# A minibinder against a Roseibium ArsR-family regulator

The starting design was a 71-residue helical minibinder, modelled with its second and third helices against an ArsR-family DNA-binding transcriptional regulator from Roseibium.

Target sequence: MDEDAAGESCAGEGHVCGASQAFEVQDKLAGLYRALGHPARLAILRSLSENPGACCGDIVGRLPLAQSTVSQHLQVLKDARLVTCEIRGRCCHYQVRKDILEKTIAASSAFLQAVLAGVEAQEQLSCCTDSTTNSCGKDADAPMETSID

Starting design: SLEDVIKEMKKIKKRLKKKYKEEKEEDNRELYKMIIFGLEEYLKKMEKAGDVEKAIEASENMISRFKKVLR

Structure prediction before any mutation:
């Protein structure tokens, strides 16, 4: 049944839908993380933040990377929409997309903060569900025992 | 207060949904969708927060970032 892939019924209610929407959202966010997940691409982004409108050759001159490597990483960043280029003369002038970066920060923060909040909620439940009083530190001292002594 | 930051985040969620519906560029639409989804998941967890002060601080930081997106 692919009719639910139309996807607009949940948006009409003002809510982002359940588990299938979660996979789509996480897949898109993972794509942004993959584009950022290389030290050369992080270095390129920092270089562009300091020298907006740089050509590939300008970037190569500032980084310990071969030109072909820089060109490949720029394409990955461009495919992820994290940078744009404007052709002027013989080279592309690359810029970081501020609007995409701002939204990426917001999306990543919202995701990671939700994960962190879930971790902290489980820590509260673990301490509270132990029937022995004040057992959070005590459980570290009981190496071989089950809950029944 | 925790109630105040929850109220503000729900208000921000409504503004983000409006931006999502108005946005014509697919990349920006997908980013709004990601932000809204993460905010909704965070709000579910926050209603049962054990450390209220930590939850308020994290929420205020997120609110600041969301306000930049909504400008």
């Amino acid at each position: 049944m692919d009719e639910d892939a139309a996807g607009e019924s949940c948006a009409g209610e003002g809510h982002v839908c359940g588990a299938s929407q979660a996979f789509e959202v996480q897949d898109k966010l993972a794509g942004l993380y993959r584009a950022l997940g290389h030290p050369a691409r992080l270095a390129i982004l920092r270089s562009l933040s300091e020298n907006p409108g740089a050509c590939c050759g300008d970037i190569v001159g500032r980084l310990p990377l071969a030109q072909s490597t820089v060109s490949q990483h720029l394409q990955v960043l461009k495919d992820a929409r994290l940078v744009t280029c404007e052709i002027r003369g013989r080279c592309c002038h690359y810029q970081v997309r501020k609007d995409i970066l701002e939204k990426t920060i917001a999306a990543s923060s919202a995701f990671l903060q939700a994960v962190l909040a879930g971790v902290e909620a489980q820590e509260q439940l673990s301490c509270c569900t132990d029937s022995t009083t004040n057992s959070c530190g005590k459980d570290a001292d009981a190496p071989m025992e089950t809950s029944i002594d | 207060s925790l109630e105040d930051v929850i109220k503000e985040m729900k208000k921000i969620k409504k503004r983000l949904k409006k931006k999502y519906k108005e946005e014509k560029e697919e990349d920006n639409r997908e980013l709004y969708k990601m932000i809204i989804f993460g905010l909704e998941e965070y709000l579910k967890k926050m209603e049962k927060a054990g450390d209220v002060e930590k939850a308020i601080e994290a929420s205020e930081n997120m609110i600041s970032r969301f306000k930049k997106v909504l400008r």

Binder helix 2 laid M34 and F37 against the target helix containing V25, and L31, Y32, I35 and Y42 along the target helix containing K103 and A114. Helix 3 added packing, and salt bridges lined the edges.

All structures, and every gain, loss or tie described here, were computed rather than measured. Each candidate was made from the running best and compared with it.

## Helix 2 and its flanks

According to the model, I35→P with Y42→M likely diminished binding. Binder I35 had packed against target K103, A106 and A107, and binder Y42 against target Q113, A114 and A117. The candidate could not be placed reliably. Proline may have disrupted helix 2, but its effect was not separated from the loss of tyrosine.

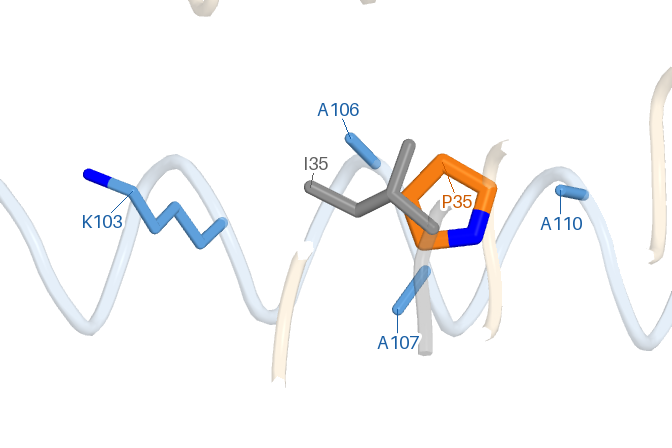
I35→P beside target K103, A106, A107 and A110, with the old side chain gray, the new one orange and target residues blue. Throughout, dashed lines are the polar contacts of just the one model drawn; the discussion ignores those that don't recur across predictions.

L31→K was a predicted regression from the running best. The leucine had rested on target I100 and K103, and no dependable pose emerged with lysine. A positive charge probably suited neither the nonpolar isoleucine nor the target's own lysine.

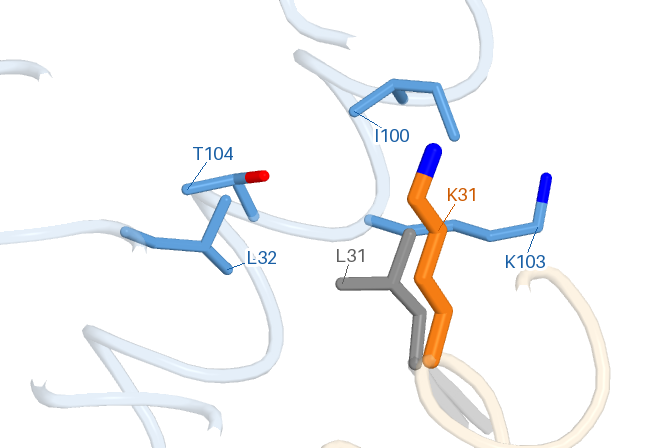
L31→K laid onto the earlier pose, near target L32, I100, K103 and T104.

After K21→E with E40→N, predicted binding was about unchanged, and neither was kept. Binder K21, in helix 1, had no stable target contact, while binder E40 only grazed target G14 and V16. Such marginal roles fitted the tie, although the candidate's placement was uncertain.

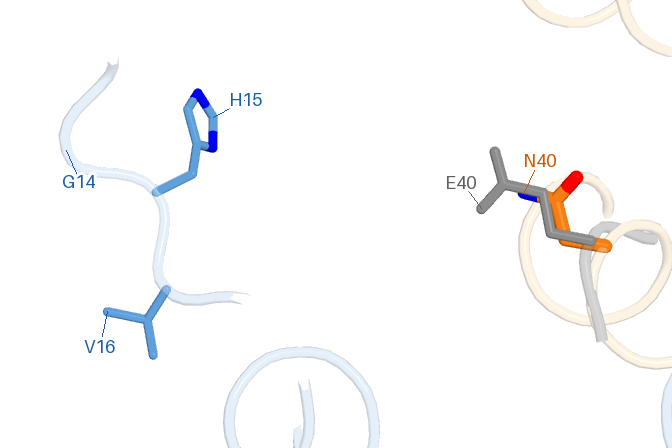
E40→N near target G14, H15 and V16.

Swapping in Y42→D and R71→H gave a binder expected to be weaker. This removed the ring lying on target Q113, A114 and A117, along with the terminal arginine that paired with target E102. Either loss could have mattered, and the model settled on no clear arrangement.

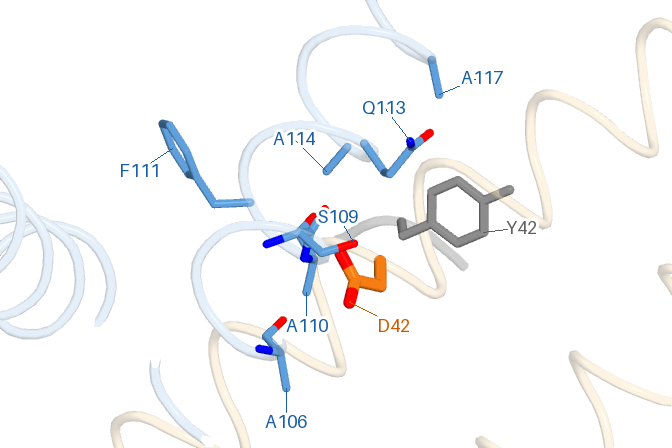
Y42→D laid onto the earlier pose, with target residues including A110, Q113, A114 and A117.

## The polar rim of helices 2 and 3

A49→V with R65→K was a probable improvement in the model, and both were carried forward. Binder position 49, in a loop, made no lasting target contact before or after. In helix 3, the new lysine packed on target I105 and S109, which arginine had only brushed. Elsewhere, binder D27 gained a salt bridge to target K28, and binder K33 lost one to target E24. Neither substitution could be credited alone.

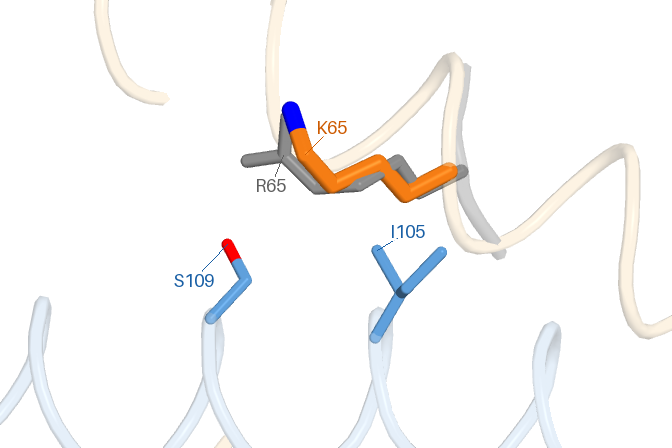
R65→K beside target I105 and S109.

For D27→E, the computed change in binding was negligible, so aspartate stayed. The longer glutamate, at the start of helix 2, kept the packing and salt bridge with target R81 but lost the bridge to target K28, suggesting that this second pairing mattered little.

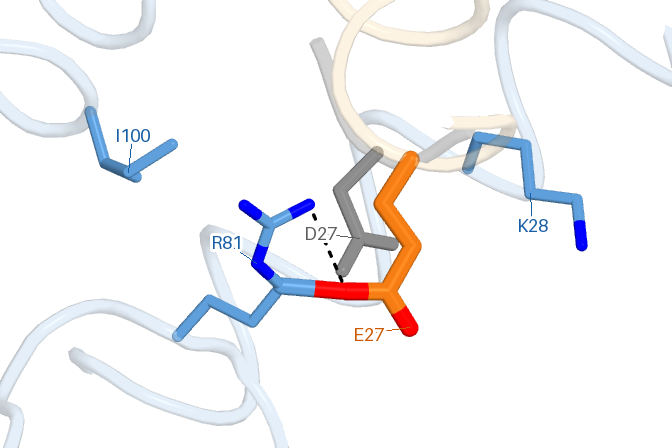
D27→E among target K28, R81 and I100.

The model indicated that E30→D with K68→R likely enhanced binding, and both joined the running best. Binder D30 packed and formed a salt bridge with target K28, which glutamate had scarcely reached. Binder R68 turned a faint contact with target E102 into a salt bridge, despite nearing the like-charged target K98. The new pairs plausibly outweighed the losses, including the bridge from binder D27 to target K28.

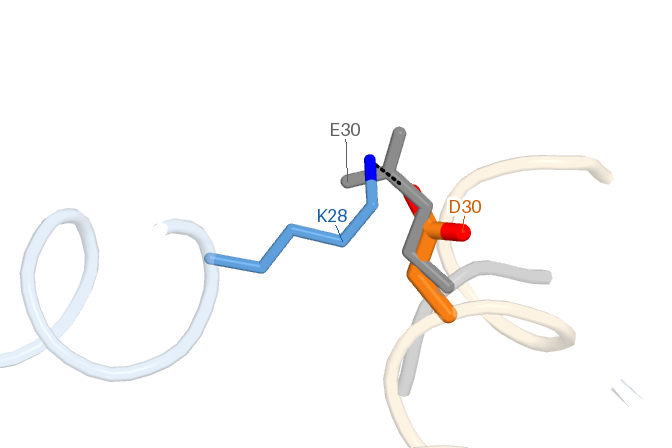
E30→D beside target K28.

## Along the face of helix 2

K17→D with Y32→A was a large predicted regression. Binder position 17, in helix 1, had no consistent target contact in either form, while alanine at 32 gave up the tyrosine's packing on target K103. Aromatic rings pack well along lysine side chains, so that loss seemed the likelier cause, though an effect on helix 1 remained possible.

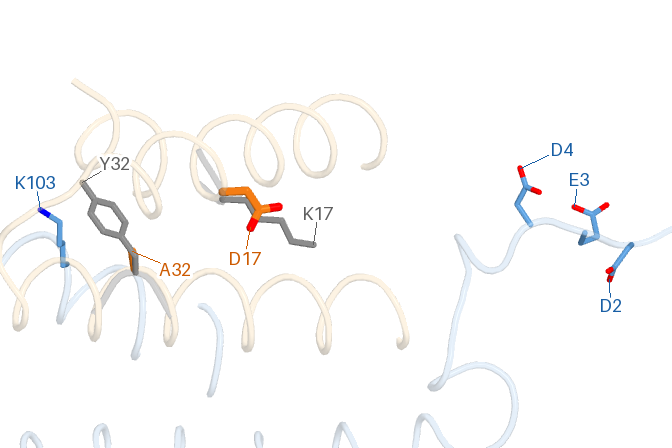
Y32→A and K17→D, with target D2, E3, D4 and K103.

Modelled binding after E41→M with K45→H was tentatively improved, and both were retained. The glutamate had only skimmed target A114, whereas methionine packed on both F111 and A114. Histidine kept the lysine's contacts with target A117 and G118. Covering a nonpolar patch with a flexible hydrophobic chain was a plausible explanation, but the substitutions were not tested apart.

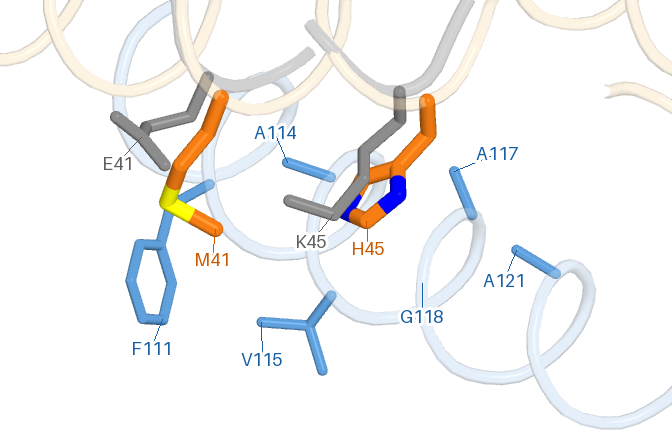
E41→M and K45→H near target F111, A114, V115, A117, G118 and A121.

With N28→D and I35→Q swapped in, the binder came out far weaker in the prediction. Binder D28 formed a salt bridge with target R81, while binder D27 lost its own. Binder Q35 still touched target K103 and A107 but not A106, and binder L31 came off target I100. Competition for the arginine or a polar amide against the alanines may have been responsible.

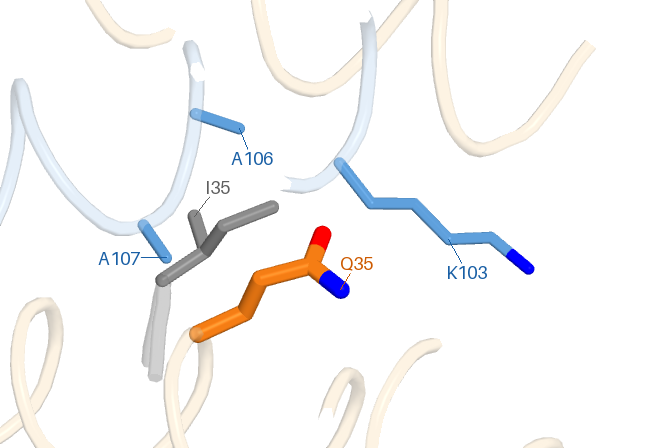
I35→Q beside target K103, A106 and A107.

Y32→E with Y42→Q was modelled as a probable impairment, and a large one. The binder lost the ring on target K103 and the ring on target Q113, A114 and A117, and no trustworthy pose was found. Smaller polar chains presumably could not replace that packing.

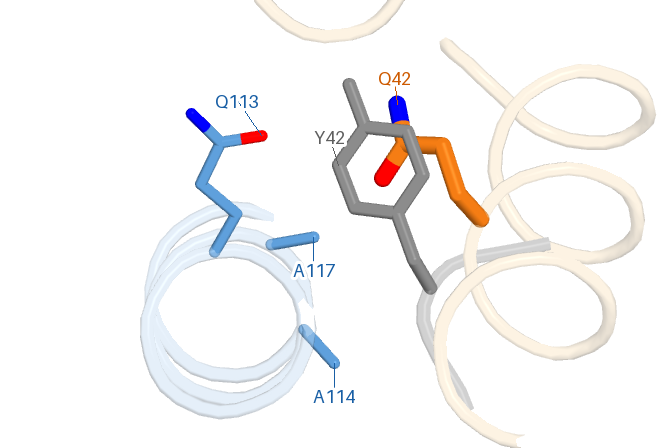
Y42→Q near target Q113, A114 and A117.

K33→E produced essentially no change in computed binding and was not adopted. Glutamate preserved the packing on target V25 and added a salt bridge to target K28. That lysine already had a partner in binder D30, which perhaps left little to gain.

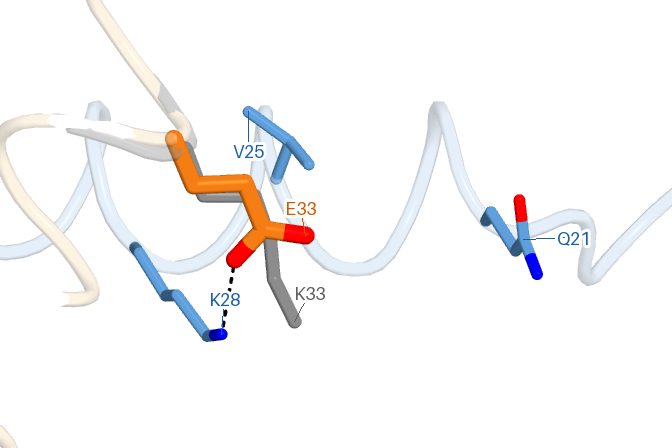
K33→E beside target Q21, V25 and K28.

By the model's estimate, Y42→W with F66→Y likely diminished binding sharply. Binder Y42 had covered target Q113, A114 and A117, while binder F66, in helix 3, had lain on target A106 and A110. The larger ring or added hydroxyl may have fitted poorly, but the resulting complex was too uncertain to tell.

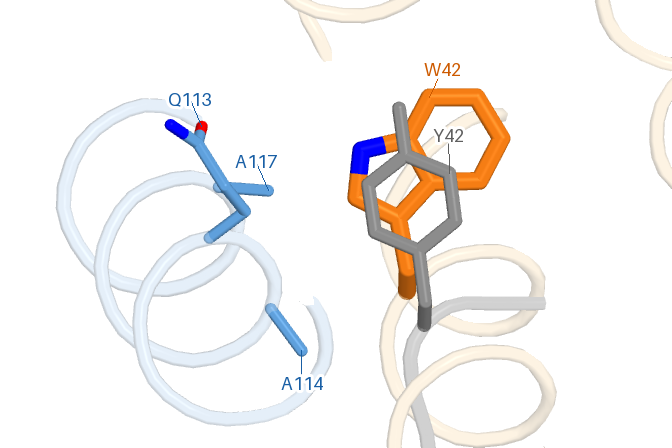
Y42→W near target Q113, A114 and A117.

D27→P with Y42→L marked a steep predicted regression from the running best. Proline lost the salt bridge to target R81 but packed on R81 and I100. Leucine reached target A110 instead of A117, keeping Q113 and A114, and binder F66 left target A106. The shifted packing or proline's backbone constraint could have been costly.

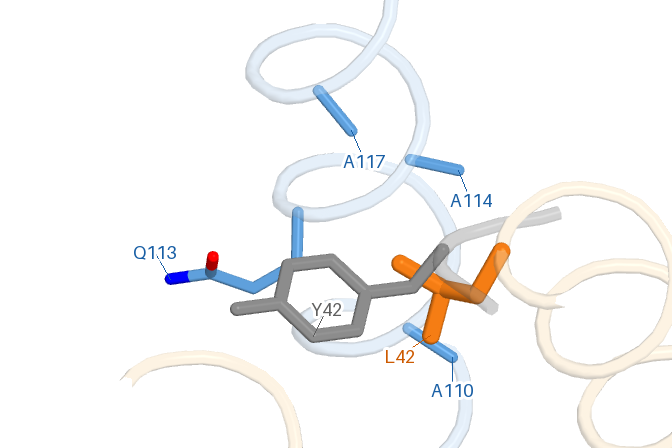
Y42→L beside target A110, Q113, A114 and A117.

## Around target R81, K28 and S109

After D27→V alone, predicted binding improved, and the candidate became the running best. Valine gave up the salt bridge to target R81 but still packed there and also reached target I100. Binder E25 now paired with target R97, and binder N28 hydrogen-bonded to target K103. Nonpolar packing and these neighboring adjustments apparently outweighed the charge pair. Proline had made similar contacts, so the previous loss more likely came from its backbone effects or from Y42→L.

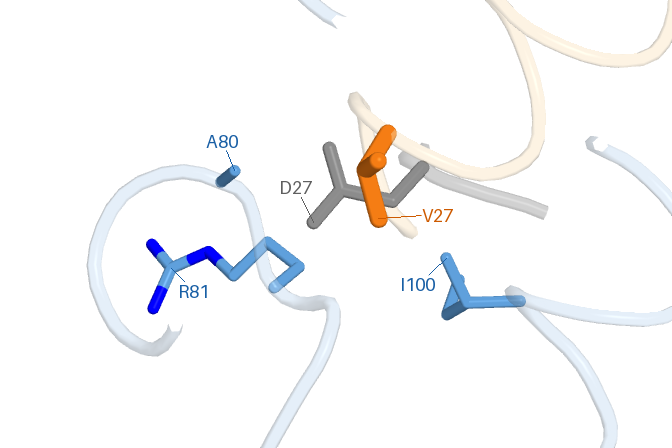
D27→V among target A80, R81 and I100.

Introducing D30→Q and M34→W left a binder predicted to be much weaker. Glutamine still touched target K28 but could not form the salt bridge. Methionine had nestled among target V25, K28, L29 and L32. Tryptophan exchanged target K28 and L32 for Q26, A107 and F111, and hydrogen-bonded to the target V25 backbone. Despite those additions, its bulk or the missing charge pair may have spoiled the fit.

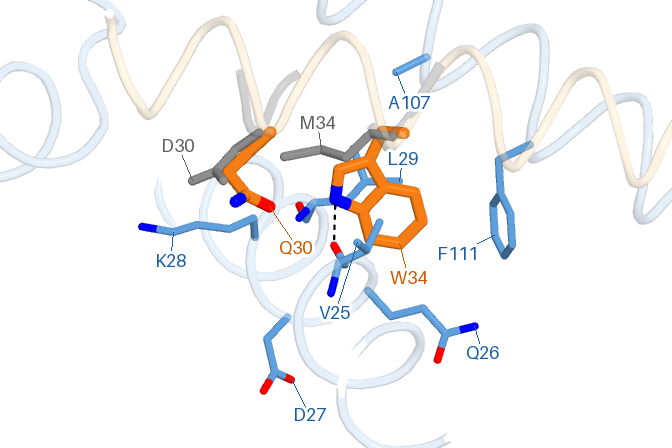
M34→W and D30→Q, with target residues including V25, K28, L29, A107 and F111.

K65→R was a probable wash in the model, so lysine stayed. Arginine only brushed target I105 and S109, where lysine had packed on both and on A106. This reversal cast doubt on lysine as the source of the earlier gain alongside A49→V, which the contacts left unexplained.

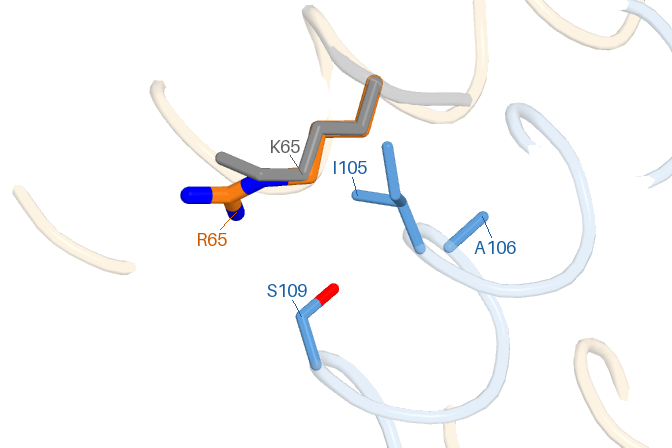
K65→R beside target I105, A106 and S109.

## The whole interface

The overall best design carried D27→V, E30→D, E41→M, K45→H, A49→V, R65→K and K68→R. It was predicted to bind far better than the start, with a confidently modelled interface.

Final design: SLEDVIKEMKKIKKRLKKKYKEEKEEVNRDLYKMIIFGLEMYLKHMEKVGDVEKAIEASENMISKFKRVLR

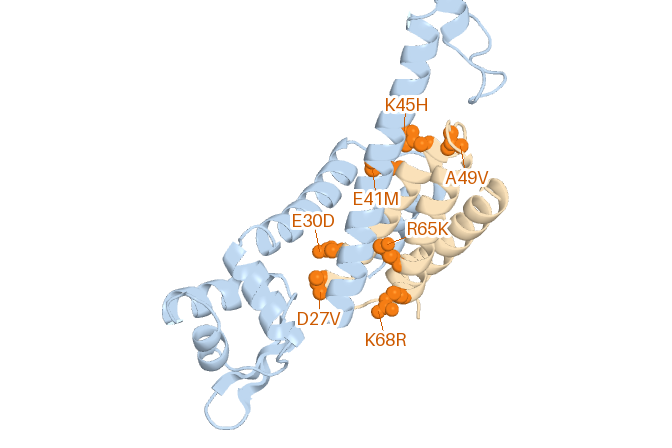
The final complex, with the target pale blue, the binder pale orange and side chains that differ from the start as orange spheres.

The predictions favored a largely nonpolar face on binder helix 2: valine at 27 and leucine at 31 against target I100, methionine at 34 near target L29, isoleucine at 35 over target A106 and A107, and phenylalanine at 37 and methionine at 41 against target F111. The preferred designs also kept binder Y32, Y42 and F66. At the rim, they paired binder D30 with target K28 and binder R68 with target E102, although an extra salt bridge did not always help.

The predictions disfavored lysine at binder position 31. With the caution that these came from paired substitutions, they also argued against proline or glutamine at 35, tryptophan at 34, tyrosine at 66, and every replacement tried for Y32 or Y42.